# Editing a minibinder against 1-acyl-sn-glycerol-3-phosphate acyltransferase

The binder covers one face of a target helix and its neighboring loops, a surface that mixes small nonpolar side chains with arginine and lysine. The target is 1-acyl-sn-glycerol-3-phosphate acyltransferase from Gemmatimonadota, and the 91-residue binder meets it with two helices and the loop between them.

Target sequence: MRDVACRFVRFGVRWLCRGVLRLLRIDVHTVGQLPPGPALLVANHLSWIDIVAMVAHYDCTFVAKSDVREWPLVGALGEALGVIWIDRRRKRDLRRAVTRLSEALQNGRRVVLFPEGTTSTGRQVLPFRSSLLEAAVVSGVPVVPMALSTYAADGQGETLCWVGDETLLAHLPRVAALRQATFEIRILTPMAAGPSRKVQSAGARAVIVTARRLRLRRQPAVGNGVSFFAKQNFRPIESSEREIAR

Starting binder: SDEALFDLVEILTETAGYILEMIEHSDDEDFKFTADEVNQVFKLPIKMSLGKDAGIDLKNRDDLIAFRQALIEAKANRDFGKMAEVLGLNQ

Structure prediction before any mutation:
């Protein structure tokens, strides 16, 4: 009942995100499917585009730093999506964040977590903090690893990554200038809720790193657990394709 | 299959290196792993992918180093029998 208005707002935010991707000419390519029901979605973090692409394609919300809540418009959109705001400075705040995240999961939501805690170029996946994955243990929902990758013509895919002190306004023109910009979301085999947040964190990071390094096109065993990755059909790969390493 | 085993060995080798690095540099509780947790990290992907229970029982840092090295060597030689042996699988 309260949710009729919330569903309208979330629908609007989703279409806004699709419009942004279309305006910027970013093609979102998805590999694999999310399991039905609530899940903690765990991904490496490359850009604000991660959020836009996921909202455009999935019914989900996010864990985000509480200082973003105060940004005009962005904060309001976050509230509309049901973003879980955290402040990592105090242990008490982390415990409250785990509780809020667990409640969202128990209420049937999909929630995206970026355990790196910051964006990177994706040349390396940064260490994963595991404290918030406790919410998956408590709530009993699966952890679904998601490997995010960026591509563009002439090996310019790293331009989609948003790192350092670059402002959004400085980044937008660089993104808009790209040709054949592609944002890839690769959904990996769900991990059943485990007994240890550290096990789930390390396991999720390992499969994400491997998926990004092996550049798998498709995961044929999603939901079956036969293989984490689909191998590309073998063909001789031009050295320039292989050399585009960053 | 042999391809699935090779992919798993790749993942587990990377994970062993990551855990070793985090143990070495960690004052942070998030990176303090018990032996039981380390073993679960390796057993879980094997169970999920192959449906098998691995016979992995690493007790300390030296065991983890040796485990990682054995996987690297088996992978380099493409020795699937050795890969299965290192993971404690009944082939």
């Amino acid at each position: 009942m309260r949710d009729v208005a919330c569903r309208f707002v979330r629908f609007g935010v989703r279409w806004l995100c699709r419009g942004v991707l279309r305006l910027l000419r970013i093609d979102v390519h998805t590999v694999g499917q999310l399991p039905p029901g609530p899940a903690l979605l765990v991904a490496n973090h490359l850009s604000w585009i991660d959020i836009v692409a996921m909202v455009a394609h999935y019914d989900c919300t996010f864990v985000a730093k509480s200082d973003v809540r105060e940004w005009p418009l962005v904060g309001a959109l976050g509230e509309a999506l049901g973003v879980i705001w955290i402040d990592r400075r105090r242990k008490r705040d982390l415990r409250r964040a785990v509780t809020r995240l667990s409640e969202a999961l128990q209420n049937g939501r999909r929630v995206v977590l970026f355990p790196e805690g910051t964006t990177s170029t994706g040349r390396q996946v940064l260490p994963f903090r595991s404290s918030l994955l406790e919410a998956a243990v408590v709530s009993g929902v699966p952890v679904v690893p998601m490997a995010l990758s960026t591509y563009a013509a002439d090996g310019q895919g790293e331009t989609l990554c948003w790192v350092g002190d670059e402002t959004l306004l400085a980044h937008l023109p660089r993104v808009a200038a790209l040709r054949q910009a592609t944002f890839e979301i690769r959904i990996l085999t769900p991990m059943a809720a485990g007994p240890s947040r550290k096990v789930q964190s390390a396991g999720a990071r390992a499969v994400i790193v491997t998926a990004r390094r092996l550049r798998l096109r498709r995961q044929p065993a999603v939901g079956n657990g036969v293989s984490f990755f689909a191998k590309q059909n073998f063909r001789p790969i031009e050295s320039s394709e292989r050399e585009i390493a960053r | 299959s042999d391809e699935a085993l090779f992919d798993l060995v790749e993942i587990l080798t990377e994970t062993a290196g990551y855990i070793l690095e985090m143990i070495e540099h960690s004052d942070d509780e998030d990176f303090k792993f018990t032996a039981d947790e380390v073993n679960q990290v390796f057993k879980l992907p094997i169970k999920m992918s192959l449906g098998k229970d691995a016979g992995i029982d690493l007790k300390n840092r030296d065991d983890l180093i040796a485990f990682r090295q054995a996987l690297i060597e088996a992978k380099a030689n493409r020795d699937f029998g050795k890969m299965a042996e290192v993971l404690g699988l009944n082939q």

Every structure and every effect on binding described here comes from computation rather than experiment. Each round edits the running best, initially the starting binder, and edits carry forward only where stated.

## Round 1: T15F/F31E

Binder T15, in helix 1, grazes target A206, while loop residue F31 rests on target P127. If built, would T15F/F31E beat the running best at binding?

Prediction: Probably not; they would be even. In a shifted pose, F15 packs against target A202 and A206, and E31 forms a salt bridge with target R197. Some other loop contacts disappear, so gains and losses may cancel.

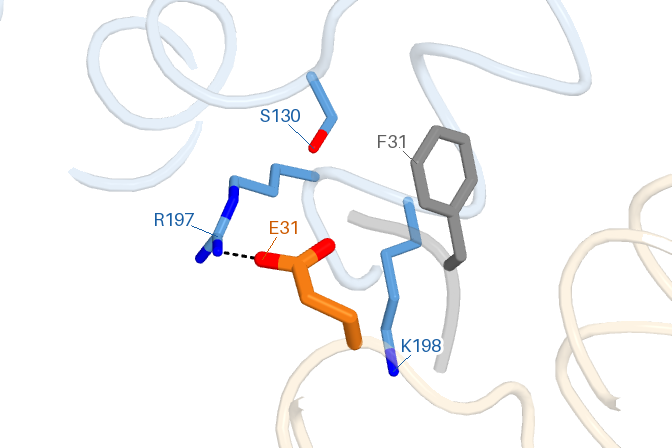
F31E near target S130, R197 and K198, with the old side chain gray, the new one orange and target residues blue. Only one of the repeated predictions is pictured each time, with dashes for its possible hydrogen bonds; the text goes by what most predictions agree on, which may be fewer bonds.

## Round 2: Y18D/Q40W

Binder Y18, in helix 1, lies against target P127 and R205 and hydrogen-bonds to the backbone of target F128. Q40, in helix 2, touches target V199. With Y18D/Q40W, does binding go down?

Prediction: Yes, it drops sharply. The variant cannot be placed reliably on the target. Losing the tyrosine's contacts is a plausible cause, but this round cannot separate the edits.

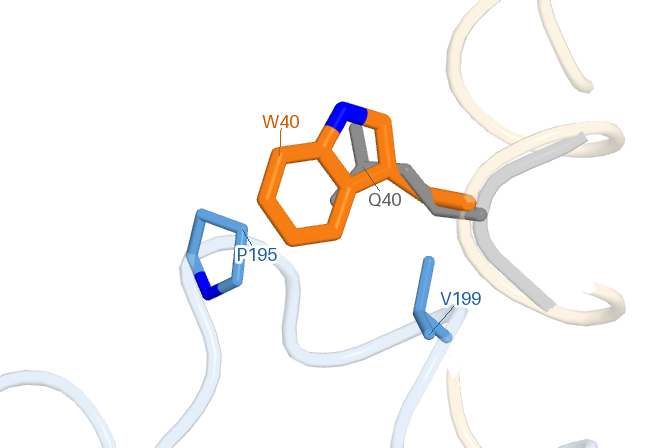
Q40W laid onto the earlier pose, near target P195 and V199.

## Round 3: F31Y/V41Y

Binder F31 touches target P127, and V41, in helix 2, sits against target A202. Would F31Y/V41Y bind better or worse than the running best?

Prediction: Far worse. No dependable binding arrangement emerges. Either the added hydroxyl at 31 or the much bulkier side chain at 41 could crowd the interface.

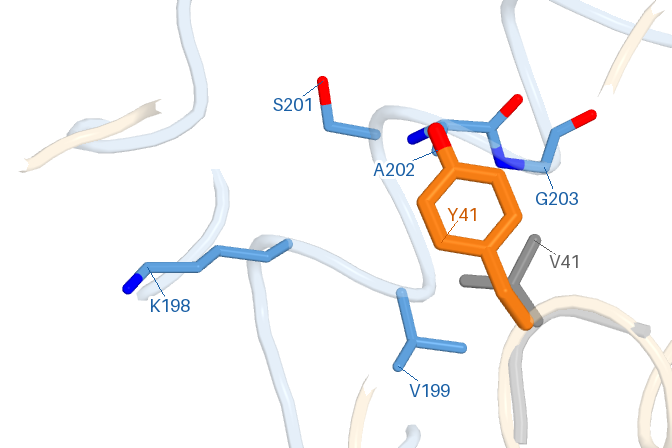
V41Y laid onto the earlier pose, near target V199, A202 and G203.

## Round 4: Y18E/Q40E

Binder Y18 engages target P127, F128 and R205, and binder Q40 meets target V199. What is the binding outcome of Y18E/Q40E?

Prediction: A reduction. The binder shifts, with E40 still on V199 and E18 salt-bridged to R205. That charge pair seems a poor substitute for the tyrosine's packing and hydrogen bond.

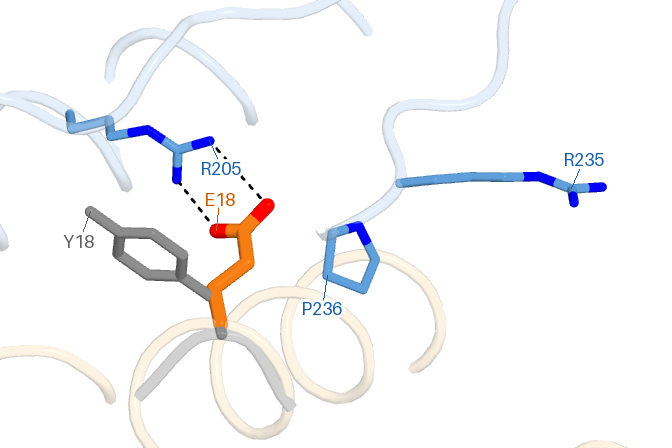
Y18E beside target R205, R235 and P236.

## Round 5: D28E

D28, in the binder's loop, forms a salt bridge with target R129. How should D28E rank against the running best in binding?

Prediction: Level with it. The longer glutamate makes no lasting target contact, suggesting that this salt bridge is dispensable.

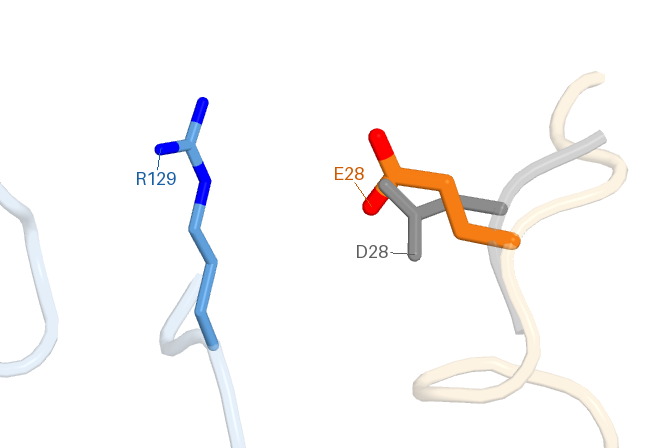
D28E beside target R129.

## Round 6: D7N/E14D

In binder helix 1, D7 brushes target L214 and E14 pairs with target R213. Would D7N/E14D, once made, bind better than the running best?

Prediction: Probably not; expect a tie. N7 contacts L214 and hydrogen-bonds to target R217, while the shorter D14 loses the salt bridge. One change may offset the other.

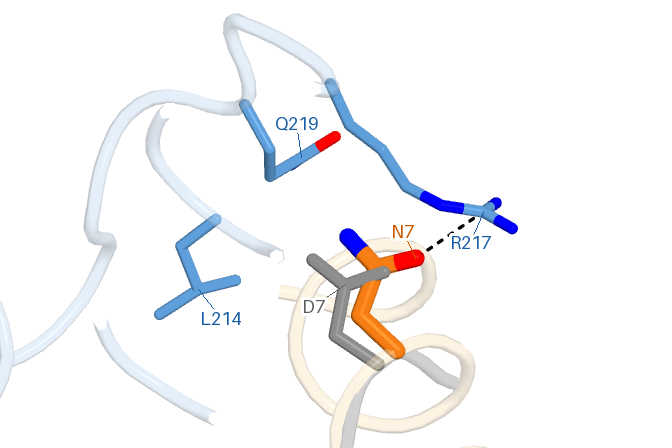
D7N near target L214, R217 and Q219.

## Round 7: D7H/Q40W

Binder D7 only skims target L214, and binder Q40 leans on target V199. If D7H/Q40W is introduced, does binding fall?

Prediction: No, it holds steady. The pose moves, placing H7 against L214 and W40 against target V199, F234 and I237. Position 40 apparently accepts a large ring in this setting, though the extra contacts bring no net benefit.

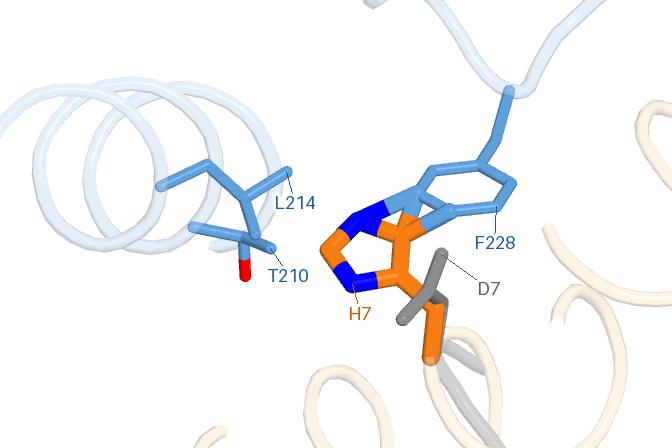
D7H near target T210, L214 and F228.

## Round 8: E10R/F33I

E10, in binder helix 1, has no persistent target partner, whereas loop residue F33 lies against target K198 and A202. Would E10R/F33I bind better or worse than the running best?

Prediction: Much worse. The bound position becomes uncertain. Isoleucine may fail to fill the ring's space, or arginine may be repelled by this positively charged surface; neither edit is tested alone.

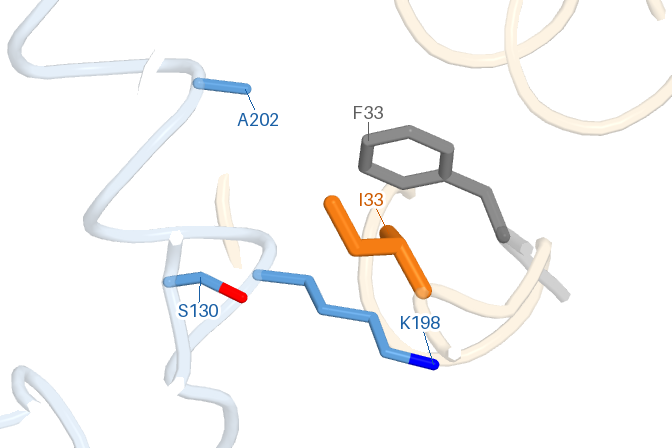
F33I laid onto the earlier pose, near target S130, K198 and A202.

## Round 9: Y18D

Binder Y18 spans target P127 and R205 and bonds to the F128 backbone. What does Y18D alone do to binding?

Prediction: It reduces it. D18 forms a salt bridge with R205, as glutamate does in round 4, and again the missing ring and hydrogen bond probably matter more. The loss is smaller than in round 2, so Q40W appears to add harm in that pairing.

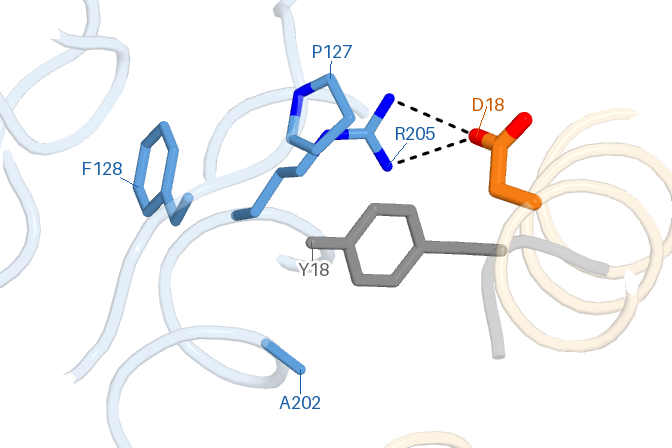
Y18D among target P127, F128, A202 and R205.

## Round 10: E10Q/D30E

Binder E10 lacks a regular target contact. Loop residue D30 nestles against target R129 and S130, hydrogen-bonds to S130, and forms salt bridges with target R129 and R197. Where should E10Q/D30E rank against the running best?

Prediction: Below it. Q10 remains unengaged, and in a shifted pose E30 keeps the packing and hydrogen bonds but loses the salt bridges. The extra length may misplace its charge, though a contribution from E10Q cannot be excluded.

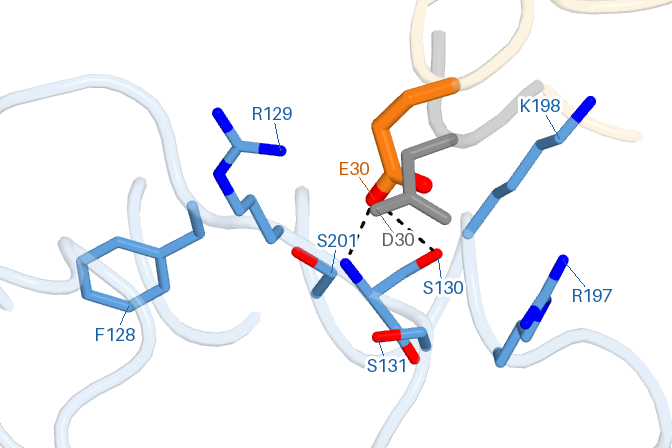
D30E among target R129, S130, S131 and R197.

## Round 11: S49H

S49, in binder helix 2, lightly touches target S227 and F228. If built, would S49H outdo the running best at binding?

Prediction: Probably not; they would be about equal. H49 settles against target T210 and L214, but this packing seems to add little.

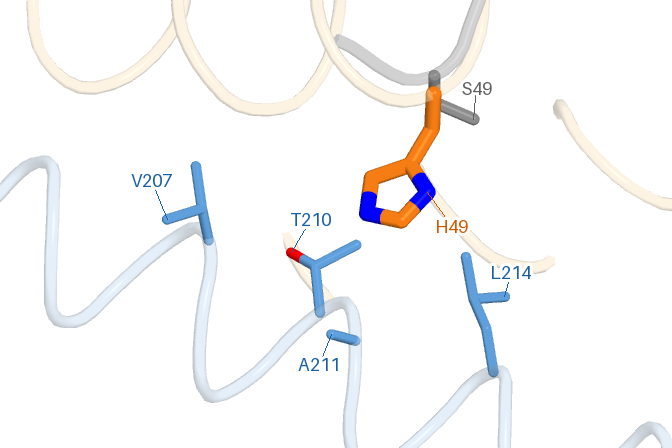
S49H near target V207, T210, A211 and L214.

## Round 12: L12A/P45A

Neither L12, in binder helix 1, nor P45, in helix 2, touches the target consistently. With L12A/P45A, does binding go down?

Prediction: No, it goes up, and this variant becomes the running best. Neither alanine makes a lasting target contact, so direct contacts do not explain the gain. Elsewhere, binder E14 gains a salt bridge with target R205 and binder L44 meets target M191. Replacing proline, which disrupts helical hydrogen bonding, may seat helix 2 better, but L12A could also contribute.

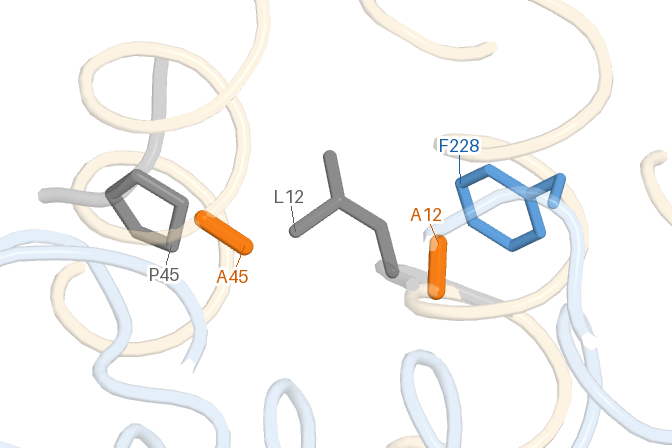
P45A and L12A, shown with target F228.

## Round 13: Y18Q/F31V

Binder Y18 still engages target P127, F128 and R205, and binder F31 now rests on both P127 and F128. Would Y18Q/F31V bind better or worse than the running best?

Prediction: Far worse. No trustworthy placement is found. Removing both rings probably strips away much of the packing around target P127.

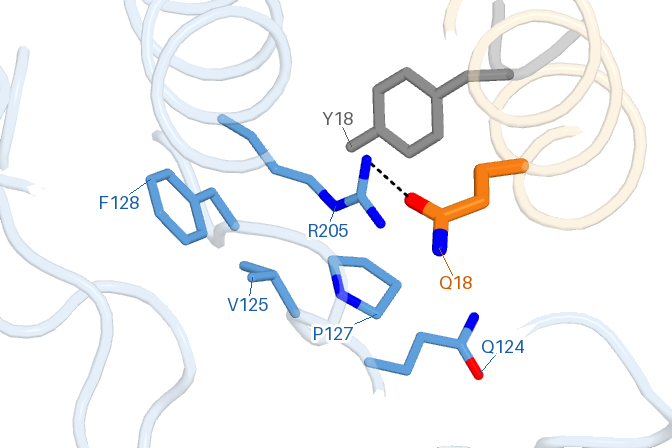
Y18Q near target P127, F128 and R205.

## Round 14: I11T/E14D

In binder helix 1, I11 contacts target T210, while E14 touches target V209 and pairs with target R205 and R213. What is the binding outcome of I11T/E14D?

Prediction: An improvement, and both edits join the running best. T11 packs against target A206 and hydrogen-bonds to T210 and R213, while D14 keeps only the R205 bridge. Binder M48 gains contact with target V207, and binder E3 loses a bridge to target R218. Threonine's new contacts may outweigh the losses, but neither edit is isolated.

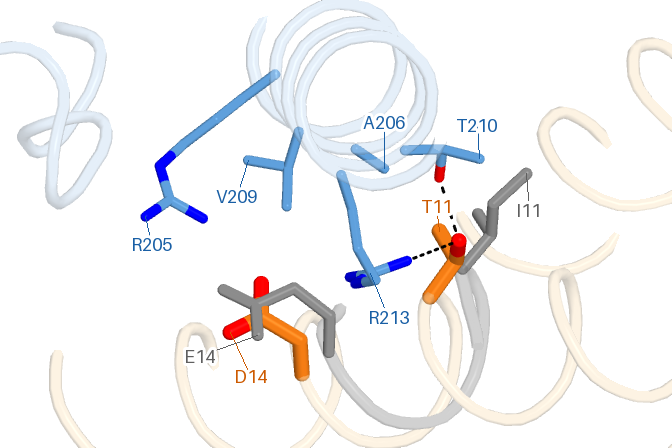
I11T and E14D facing target R205, A206, V209, T210 and R213.

## Round 15: T11M

Binder T11 touches target A206 and hydrogen-bonds to target T210 and R213. How should T11M rank against the running best in binding?

Prediction: Above it, so the edit is kept. M11 gives up the hydrogen bonds and lies across both A206 and T210, while binder D14 switches from target R205 to R213. A long, flexible, nonpolar side chain seems to cover this patch well enough to outweigh the lost bonds.

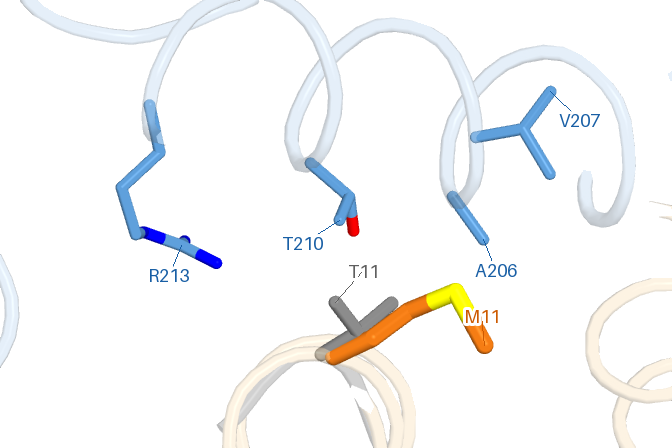
T11M facing target A206, V207, T210 and R213.

## The final design

The overall best carries I11M/L12A/E14D/P45A relative to the start. It is predicted to bind far better, with a confidently modelled interface.

Final binder: SDEALFDLVEMATDTAGYILEMIEHSDDEDFKFTADEVNQVFKLAIKMSLGKDAGIDLKNRDDLIAFRQALIEAKANRDFGKMAEVLGLNQ

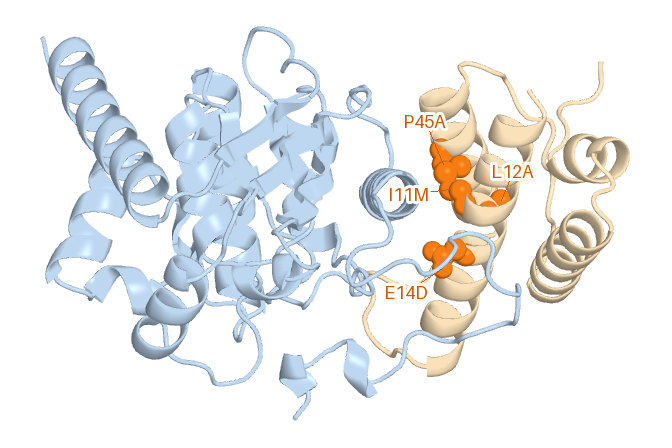
The final complex, with the target pale blue, the binder pale orange and side chains that differ from the start as orange spheres.

## What this target wants from a binder

The predictions favor tyrosine at binder position 18, where it packs against target P127 and R205 and bonds to the F128 backbone. In the binder's loop, they favor keeping the short, acidic D30 beside target R129, S130 and R197, along with the rings of F31 and F33. The loop evidence comes from paired edits, and F31E is tolerated alongside T15F.

Along the target helix, they favor methionine at binder position 11 over target A206 and T210. The best design also has an acid at 14 near the target's arginines, a compact valine at 41 against target A202, and nonpolar L44 and M48 on target M191. Alanines at binder positions 12 and 45 are favored together, apparently for indirect reasons.

The predictions argue against an acid at 18 and against the pairs F31Y/V41Y, E10R/F33I, E10Q/D30E and Y18Q/F31V. Extra contact alone is not enough: the larger side chains tried at 7, 15, 40 and 49 appear in no variant with better predicted binding.